Substitutions in a nanobody modelled against ribosomal protein bS20

The surface covered by the binder lay on the helices and a short loop of bS20, a protein of the bacterial small ribosomal subunit. It was rich in arginine and lysine, with hydrophobic side chains scattered among them. All structures and effects on binding described here came from a prediction model, and none from a laboratory experiment.

Target sequence: MANIKSAKKRINQTNRRSEINKSRRSQIRSGIKNLHSLILNKKKEESRKKFLSIESALSKAVSKGIFKKNTASRVISRLSGKLKKISQ

Starting nanobody sequence: QVQLQESGGGLVQPGGSLRLSCTASESIYSLITIGWYRQISGKERELVARIDITYDTIDYSDSVKGRFTITRDNTKNTVYLQMNSLKRGDTAVYYCNAEDLLADPPVDIWGQGTQVTVSS

Structure prediction before any mutation:
Amino acid sequence: MANIKSAKKRINQTNRRSEINKSRRSQIRSGIKNLHSLILNKKKEESRKKFLSIESALSKAVSKGIFKKNTASRVISRLSGKLKKISQ
Amino acid sequence: QVQLQESGGGLVQPGGSLRLSCTASESIYSLITIGWYRQISGKERELVARIDITYDTIDYSDSVKGRFTITRDNTKNTVYLQMNSLKRGDTAVYYCNAEDLLADPPVDIWGQGTQVTVSS
Repeated sequence: MANIKSAKKRINQTNRRSEINKSRRSQIRSGIKNLHSLILNKKKEESRKKFLSIESALSKAVSKGIFKKNTASRVISRLSGKLKKISQ
Repeated sequence: QVQLQESGGGLVQPGGSLRLSCTASESIYSLITIGWYRQISGKERELVARIDITYDTIDYSDSVKGRFTITRDNTKNTVYLQMNSLKRGDTAVYYCNAEDLLADPPVDIWGQGTQVTVSS
């Protein structure tokens, strides 16, 4: 009984963490898509706010081990560059 | 992991047209680049056309400029290669290729390839 409950608890925790990580990756992908839509519609302030939200989500994802720091830096650099072109 | 699925290859006469499609399993806004390479028999893979997703710049090889056009449908996560004025020298296996923005390390993703044969 105790061994079965402990094994099931570990399996459920692993599944929950995997689902959370997939959700965080999916939210970042959706955020990037949304940012591109805002940029195409020339929504400057909304685009800036969305970019900051993505930056915050990436920072959290790095601390959780979902993304490495280099991946987050590459994403931030490319999105910042696109956003800067609109401001010019 | 992002996957790419190609379609549209086939046999066509010189001067004819074909349209290739490549569908990504994830939003193409999560890619660095997406495009087409080809491998002519006995040669290495060479760039045909490529889109930089962030900056919307397009790069064509000199051999296809003016004849081939790459376009995208972001709602379907699909890119198209419209091939006009096809020549026998365009006979090759055409591969969809993408680089995933969120992969670490970044890796090229390849489709399985689709044969285009230009022959009378």

Residues were numbered sequentially along each chain, without an antibody numbering scheme. In the starting model, the binder's CDR1 lay against target Arg29, Lys33 and His36, and CDR2 against Arg78, Lys82 and Lys85. CDR3 reached target Arg29, Phe67, Lys68, Thr71, Arg74 and Val75. Every substitution was made in the binder, and each mutant was built from and compared with the running best, initially the starting design.

Mutant T54V+L101V ranked far lower than the starting design. Binder Thr54 in CDR2 had hydrogen-bonded to target Arg78 and, through the backbone, to Lys82. Binder Leu101 in CDR3 had rested on target Arg74 and Val75, with a backbone hydrogen bond to Arg74. Valine lacks threonine's hydroxyl and is shorter than leucine, so either change could have mattered. The model could not place the mutant reliably, leaving its new contacts unknown.

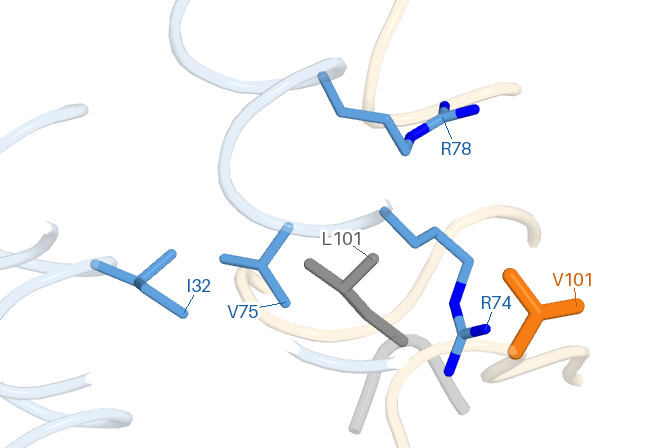
L101V laid onto the earlier design's pose, with the old side chain gray, the new one orange, and target Ile32, Arg74, Val75 and Arg78 blue. Here and below, any dashes link polar atoms that lie close in one sampled model; only those that persist from model to model count as bonds in the text.

D56L+L101T was also a much poorer predicted binder. Binder Asp56 in CDR2 had formed a salt bridge with target Lys82, which leucine cannot make, and threonine at 101 offered less hydrocarbon to target Val75. No dependable pose emerged to distinguish these explanations.

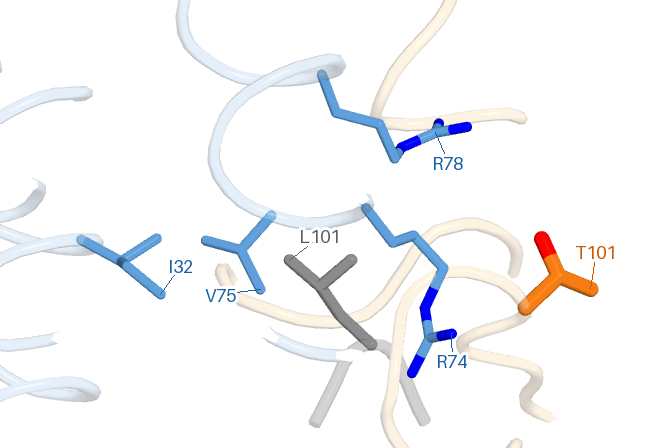
L101T superimposed on the earlier pose, beside target Ile32, Arg74, Val75 and Arg78.

Predicted affinity decreased with D56L+D104S. Besides removing the same salt bridge, this mutant shortened binder Asp104 in CDR3, which had touched target Lys68 and hydrogen-bonded to Thr71. Serine may have been too short to keep those contacts, though the modelled placement was uncertain.

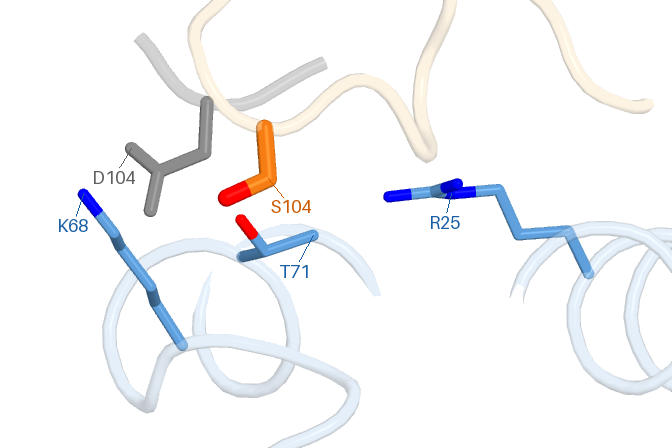
D104S with target Arg25, Lys68 and Thr71.

The pair D56G+L101F was computed to be strongly unfavorable. Glycine left no side chain to pair with target Lys82, and phenylalanine brought a rigid ring to the site by target Arg74 and Val75. Without a trustworthy pose, crowding by that ring remained only a possibility.

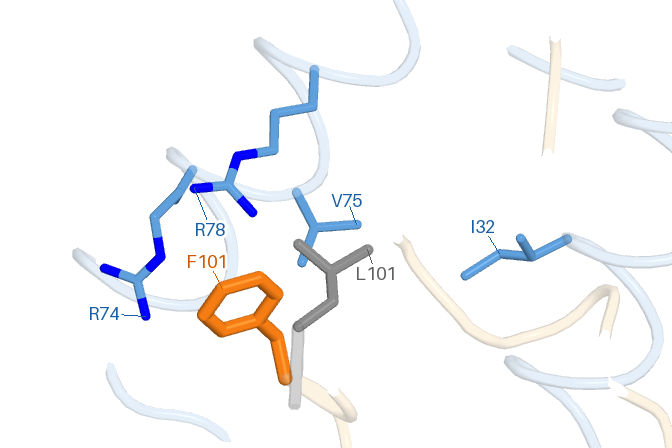
L101F among target Ile32, Arg74, Val75 and Arg78.

S27Q+A103P was inferior by the score, and its position on the target was unresolved. Binder Ser27 in CDR1 had only grazed target Lys33, whereas Ala103 in CDR3 had made a backbone hydrogen bond to target Arg74. Proline restricts the backbone and lacks an amide hydrogen, so it may have disturbed that part of the loop.

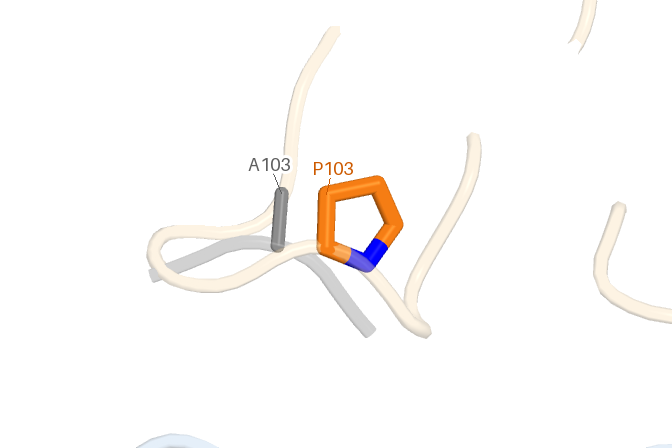
A103P, with no target residue near enough to be drawn.

S27K+D56S ranked lower than the running best. Lysine at 27 added positive charge near target Lys33, while serine at 56 removed the negative partner of target Lys82. Both changes plausibly suited a basic surface less well, but the model settled on no clear arrangement.

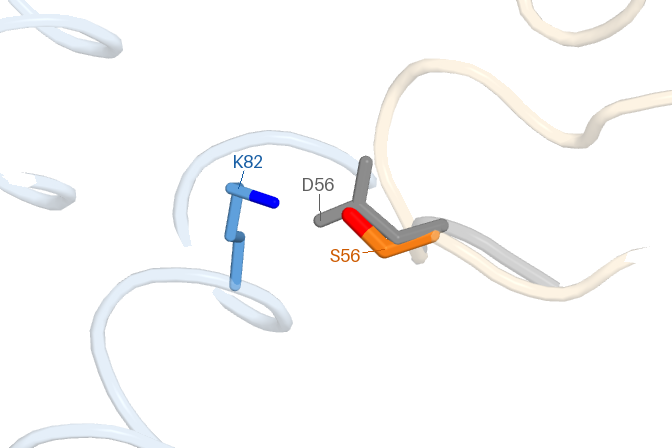
D56S laid onto the earlier pose next to target Lys82.

With Y55D+D104E, predicted affinity decreased sharply. Binder Tyr55 in CDR2 had leaned against target Lys85, and aspartate gave up that broad aromatic surface. Glutamate at 104 kept the charge near target Lys68 and Thr71 but moved it farther out. No reliable complex was obtained, and the result suggested that extra negative charge was not enough to suit this target.

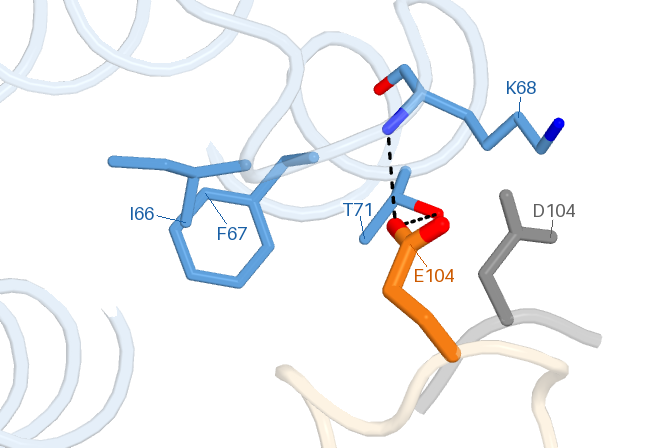
D104E beside target Ile66, Phe67, Lys68 and Thr71.

D100Y+L102I, both in CDR3, gave a poorer predicted binder with an uncertain pose. Binder Asp100 had formed a salt bridge with target Arg29, and Leu102 had nestled against Arg29 and Phe67. Tyrosine removed the charge, while isoleucine branches closer to the backbone and may have fitted differently.

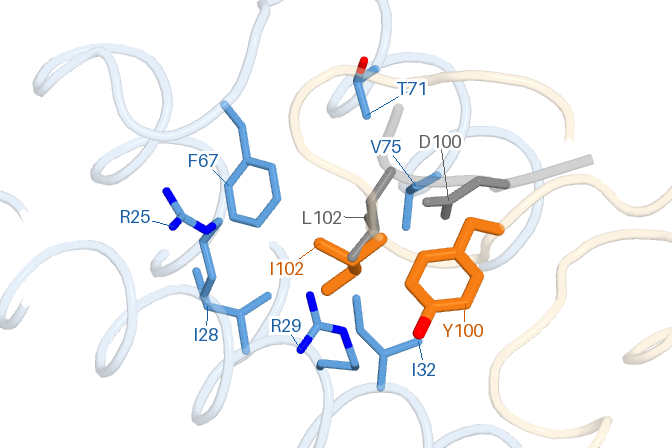
L102I and D100Y, with target residues including Ile28, Arg29, Ile32 and Phe67.

Mutant D56S+D100Y was far inferior by the score. It removed the acidic partners of target Lys82 and Arg29 together, and the model could not dock it convincingly. The drop was larger than when either substitution had appeared in another pairing, consistent with both salt bridges helping to hold the binder.

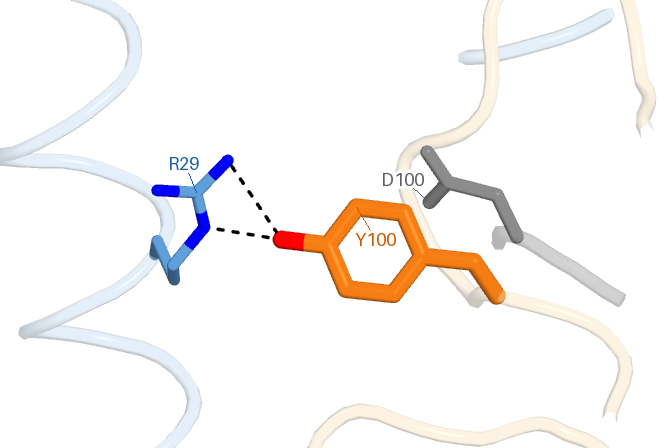
D100Y facing target Arg29.

S27D+L101N left predicted affinity essentially unchanged. Binder Asp27 made fuller contact with target Lys33 than serine had. Binder Asn101 lost the contact with target Val75, but kept the backbone hydrogen bond to Arg74 and added another hydrogen bond to that residue. Elsewhere, binder Ile32 gained a backbone hydrogen bond to target Arg78 and binder Tyr55 touched target Gly81, while binder Ser30 lost its hydrogen bond to target Arg29. Gains and losses apparently balanced, so position 101 did not strictly need a hydrophobic residue. The starting design remained the running best.

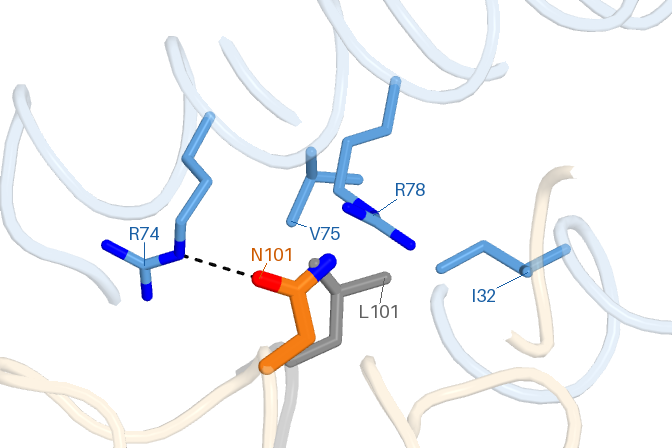
L101N with target Ile32, Arg74, Val75 and Arg78.

S30R+P106E ranked much lower. Binder Ser30 in CDR1 had hydrogen-bonded to target Arg29, and arginine there would have set a bulky positive group beside another. Binder Pro106 in CDR3 had only brushed target Arg74. Glutamate might have paired with that arginine, but the prediction was too uncertain to show any such contact.

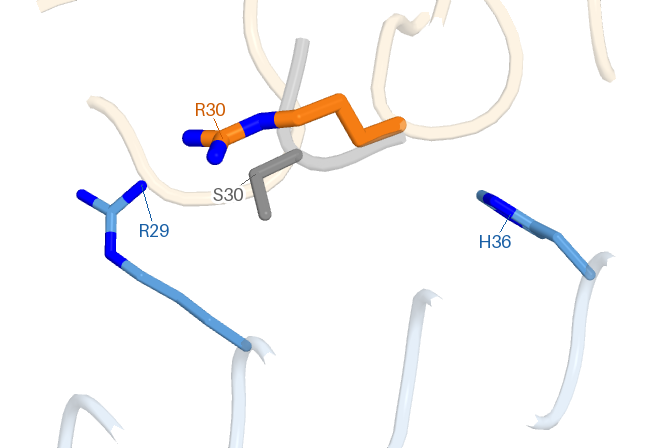
S30R near target Arg29 and His36.

The combination D52I+L101A was computed to be highly unfavorable and yielded no credible pose. Isoleucine could not maintain the salt bridge from binder Asp52 in CDR2 to target Arg78. Alanine at 101 offered neither leucine's bulk nor asparagine's side-chain hydrogen bonding.

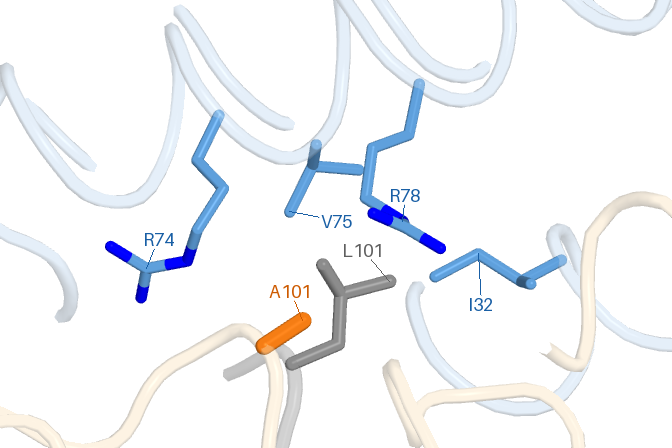
L101A placed on the earlier pose, with target Ile32, Arg74, Val75 and Arg78.

Predicted affinity decreased steeply for D52F+L101Q as well. The salt bridge to target Arg78 was again removed, and the complex was again poorly defined. Glutamine resembles the asparagine tolerated at 101, which cast some suspicion on the loss of binder Asp52, although glutamine's extra length could also have contributed.

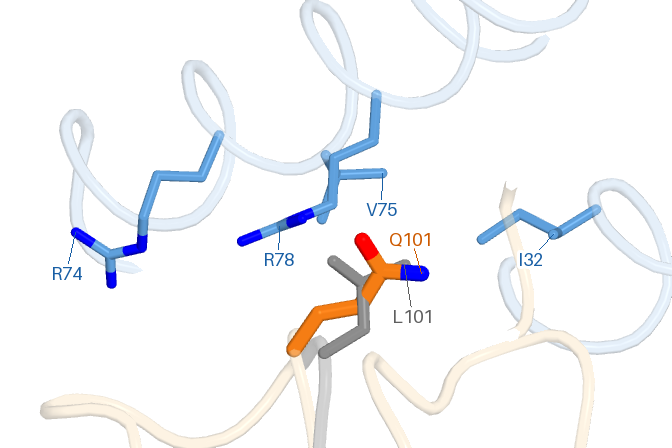
L101Q surrounded by target Ile32, Arg74, Val75 and Arg78.

Y29W+I32K, both in CDR1, was a better predicted binder and became the running best. Binder Trp29 kept tyrosine's contacts with target Lys33 and His36, and its larger ring also reached Leu40. Binder Ile32 had scarcely met target Arg74 and Arg78, whereas Lys32 lay against Arg78, bringing like charges close. Wider hydrophobic contact may have outweighed that repulsion, but neither substitution was tested alone.

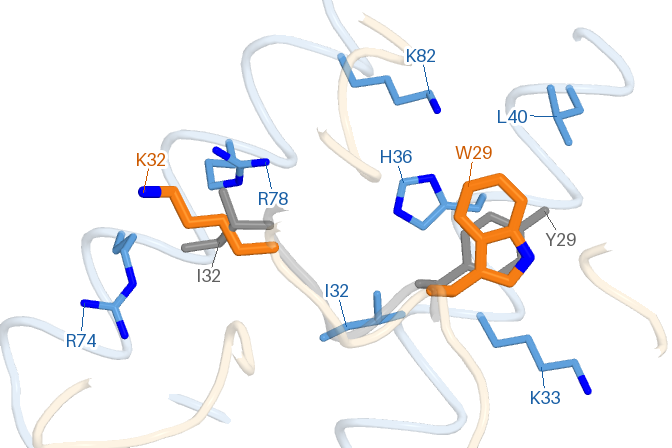
Y29W and I32K, with target residues including Lys33, His36, Leu40 and Arg78.

Added to that design, S30N+T54Q was superior by the score and was carried forward. Binder Ser30 had hydrogen-bonded to target Arg29, and Asn30 now bonded to that residue's backbone while also touching target Ile32. Binder Gln54 kept the hydrogen bond and packing with target Arg78 but gave up threonine's contacts with Lys82, to which binder Ile53 now made a backbone hydrogen bond. Binder Leu101 gained contact with target Ile32 and lost its backbone bond to Arg74, and binder Arg72 came near the like-charged target Lys82. Neutral amides seemed to suit both sites, though these mixed changes did not fully explain the gain.

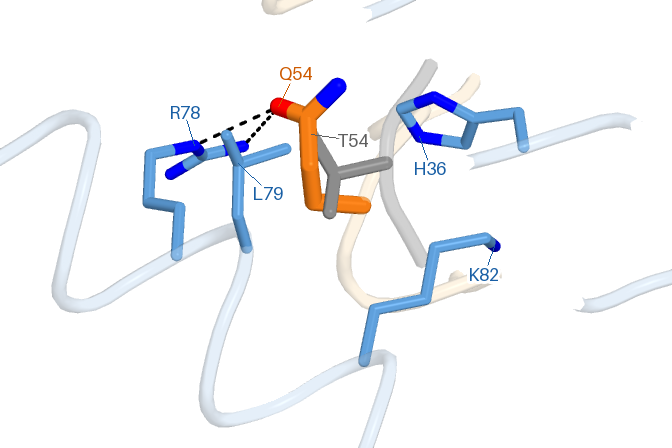
T54Q with target His36, Arg78, Leu79 and Lys82.

Predicted affinity increased when D104Q+P106L was added in CDR3, making this the running best. Binder Asp104 had hydrogen-bonded to target Thr71 and the backbone of Lys68. Gln104 kept both bonds, added one to the backbone of target Ile66, and lay against Phe67 in place of Lys68. Unlike aspartate or glutamate, glutamine can donate hydrogen bonds to backbone carbonyls, which may explain its fit. Binder Leu106 rested on target Arg74, where proline had made no lasting contact. Binder Leu101 and Ala103 both gained backbone hydrogen bonds to Arg74, while Leu101 left target Ile32.

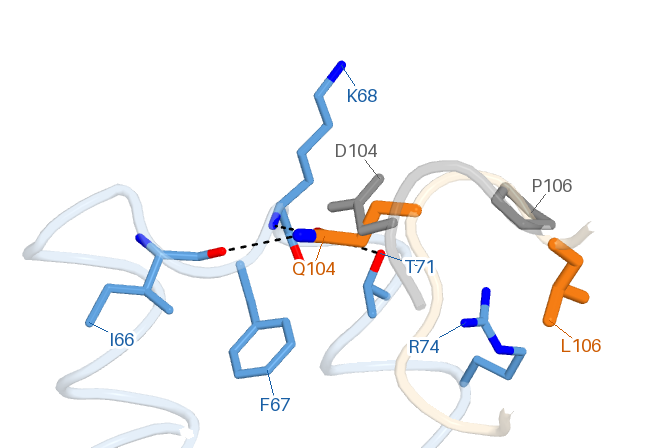
D104Q and P106L beside target Ile66, Phe67, Lys68, Thr71 and Arg74.

The best design overall thus carried Y29W+S30N+I32K+T54Q+D104Q+P106L. It ranked far higher than the start, and its interface was predicted with confidence.

Final nanobody sequence: QVQLQESGGGLVQPGGSLRLSCTASESIWNLKTIGWYRQISGKERELVARIDIQYDTIDYSDSVKGRFTITRDNTKNTVYLQMNSLKRGDTAVYYCNAEDLLAQPLVDIWGQGTQVTVSS

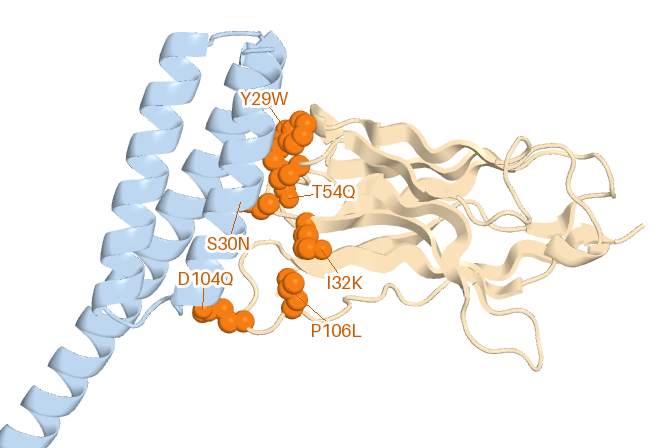
The whole final complex, with the target pale blue, the binder pale orange, and side chains that differ from the start as orange spheres.

The predictions favored keeping binder Asp52, Asp56 and Asp100 opposite target Arg78, Lys82 and Arg29, respectively. Every mutant lacking one of them ranked lower, although all substitutions were tested in pairs and individual effects remained inferences. Around these salt bridges, the models favored a large aromatic at binder position 29 against target Lys33, His36 and Leu40, and retained Tyr55 near target Arg78 and Lys85. In CDR3 they favored leucines at 101 by target Val75, at 102 against Ile28, Arg29, Ile32 and Phe67, and at 106 on Arg74. Asparagine at 101 was tolerated alongside S27D. Neutral amides were favored at binder positions 30, 54 and 104, hydrogen-bonding to the target's Arg29 backbone, Arg78, and Thr71 with the nearby loop backbone, respectively.

The predictions argued against trading those aspartates for uncharged residues, placing proline at binder position 103, whose backbone engaged target Arg74, or putting positive charge at 27 or 30. Net charge alone was a poor guide, since the best design had gained a lysine and lost an aspartate. What this target appeared to want was acidic groups at specific sites, supported by well-placed amides and hydrophobic contact.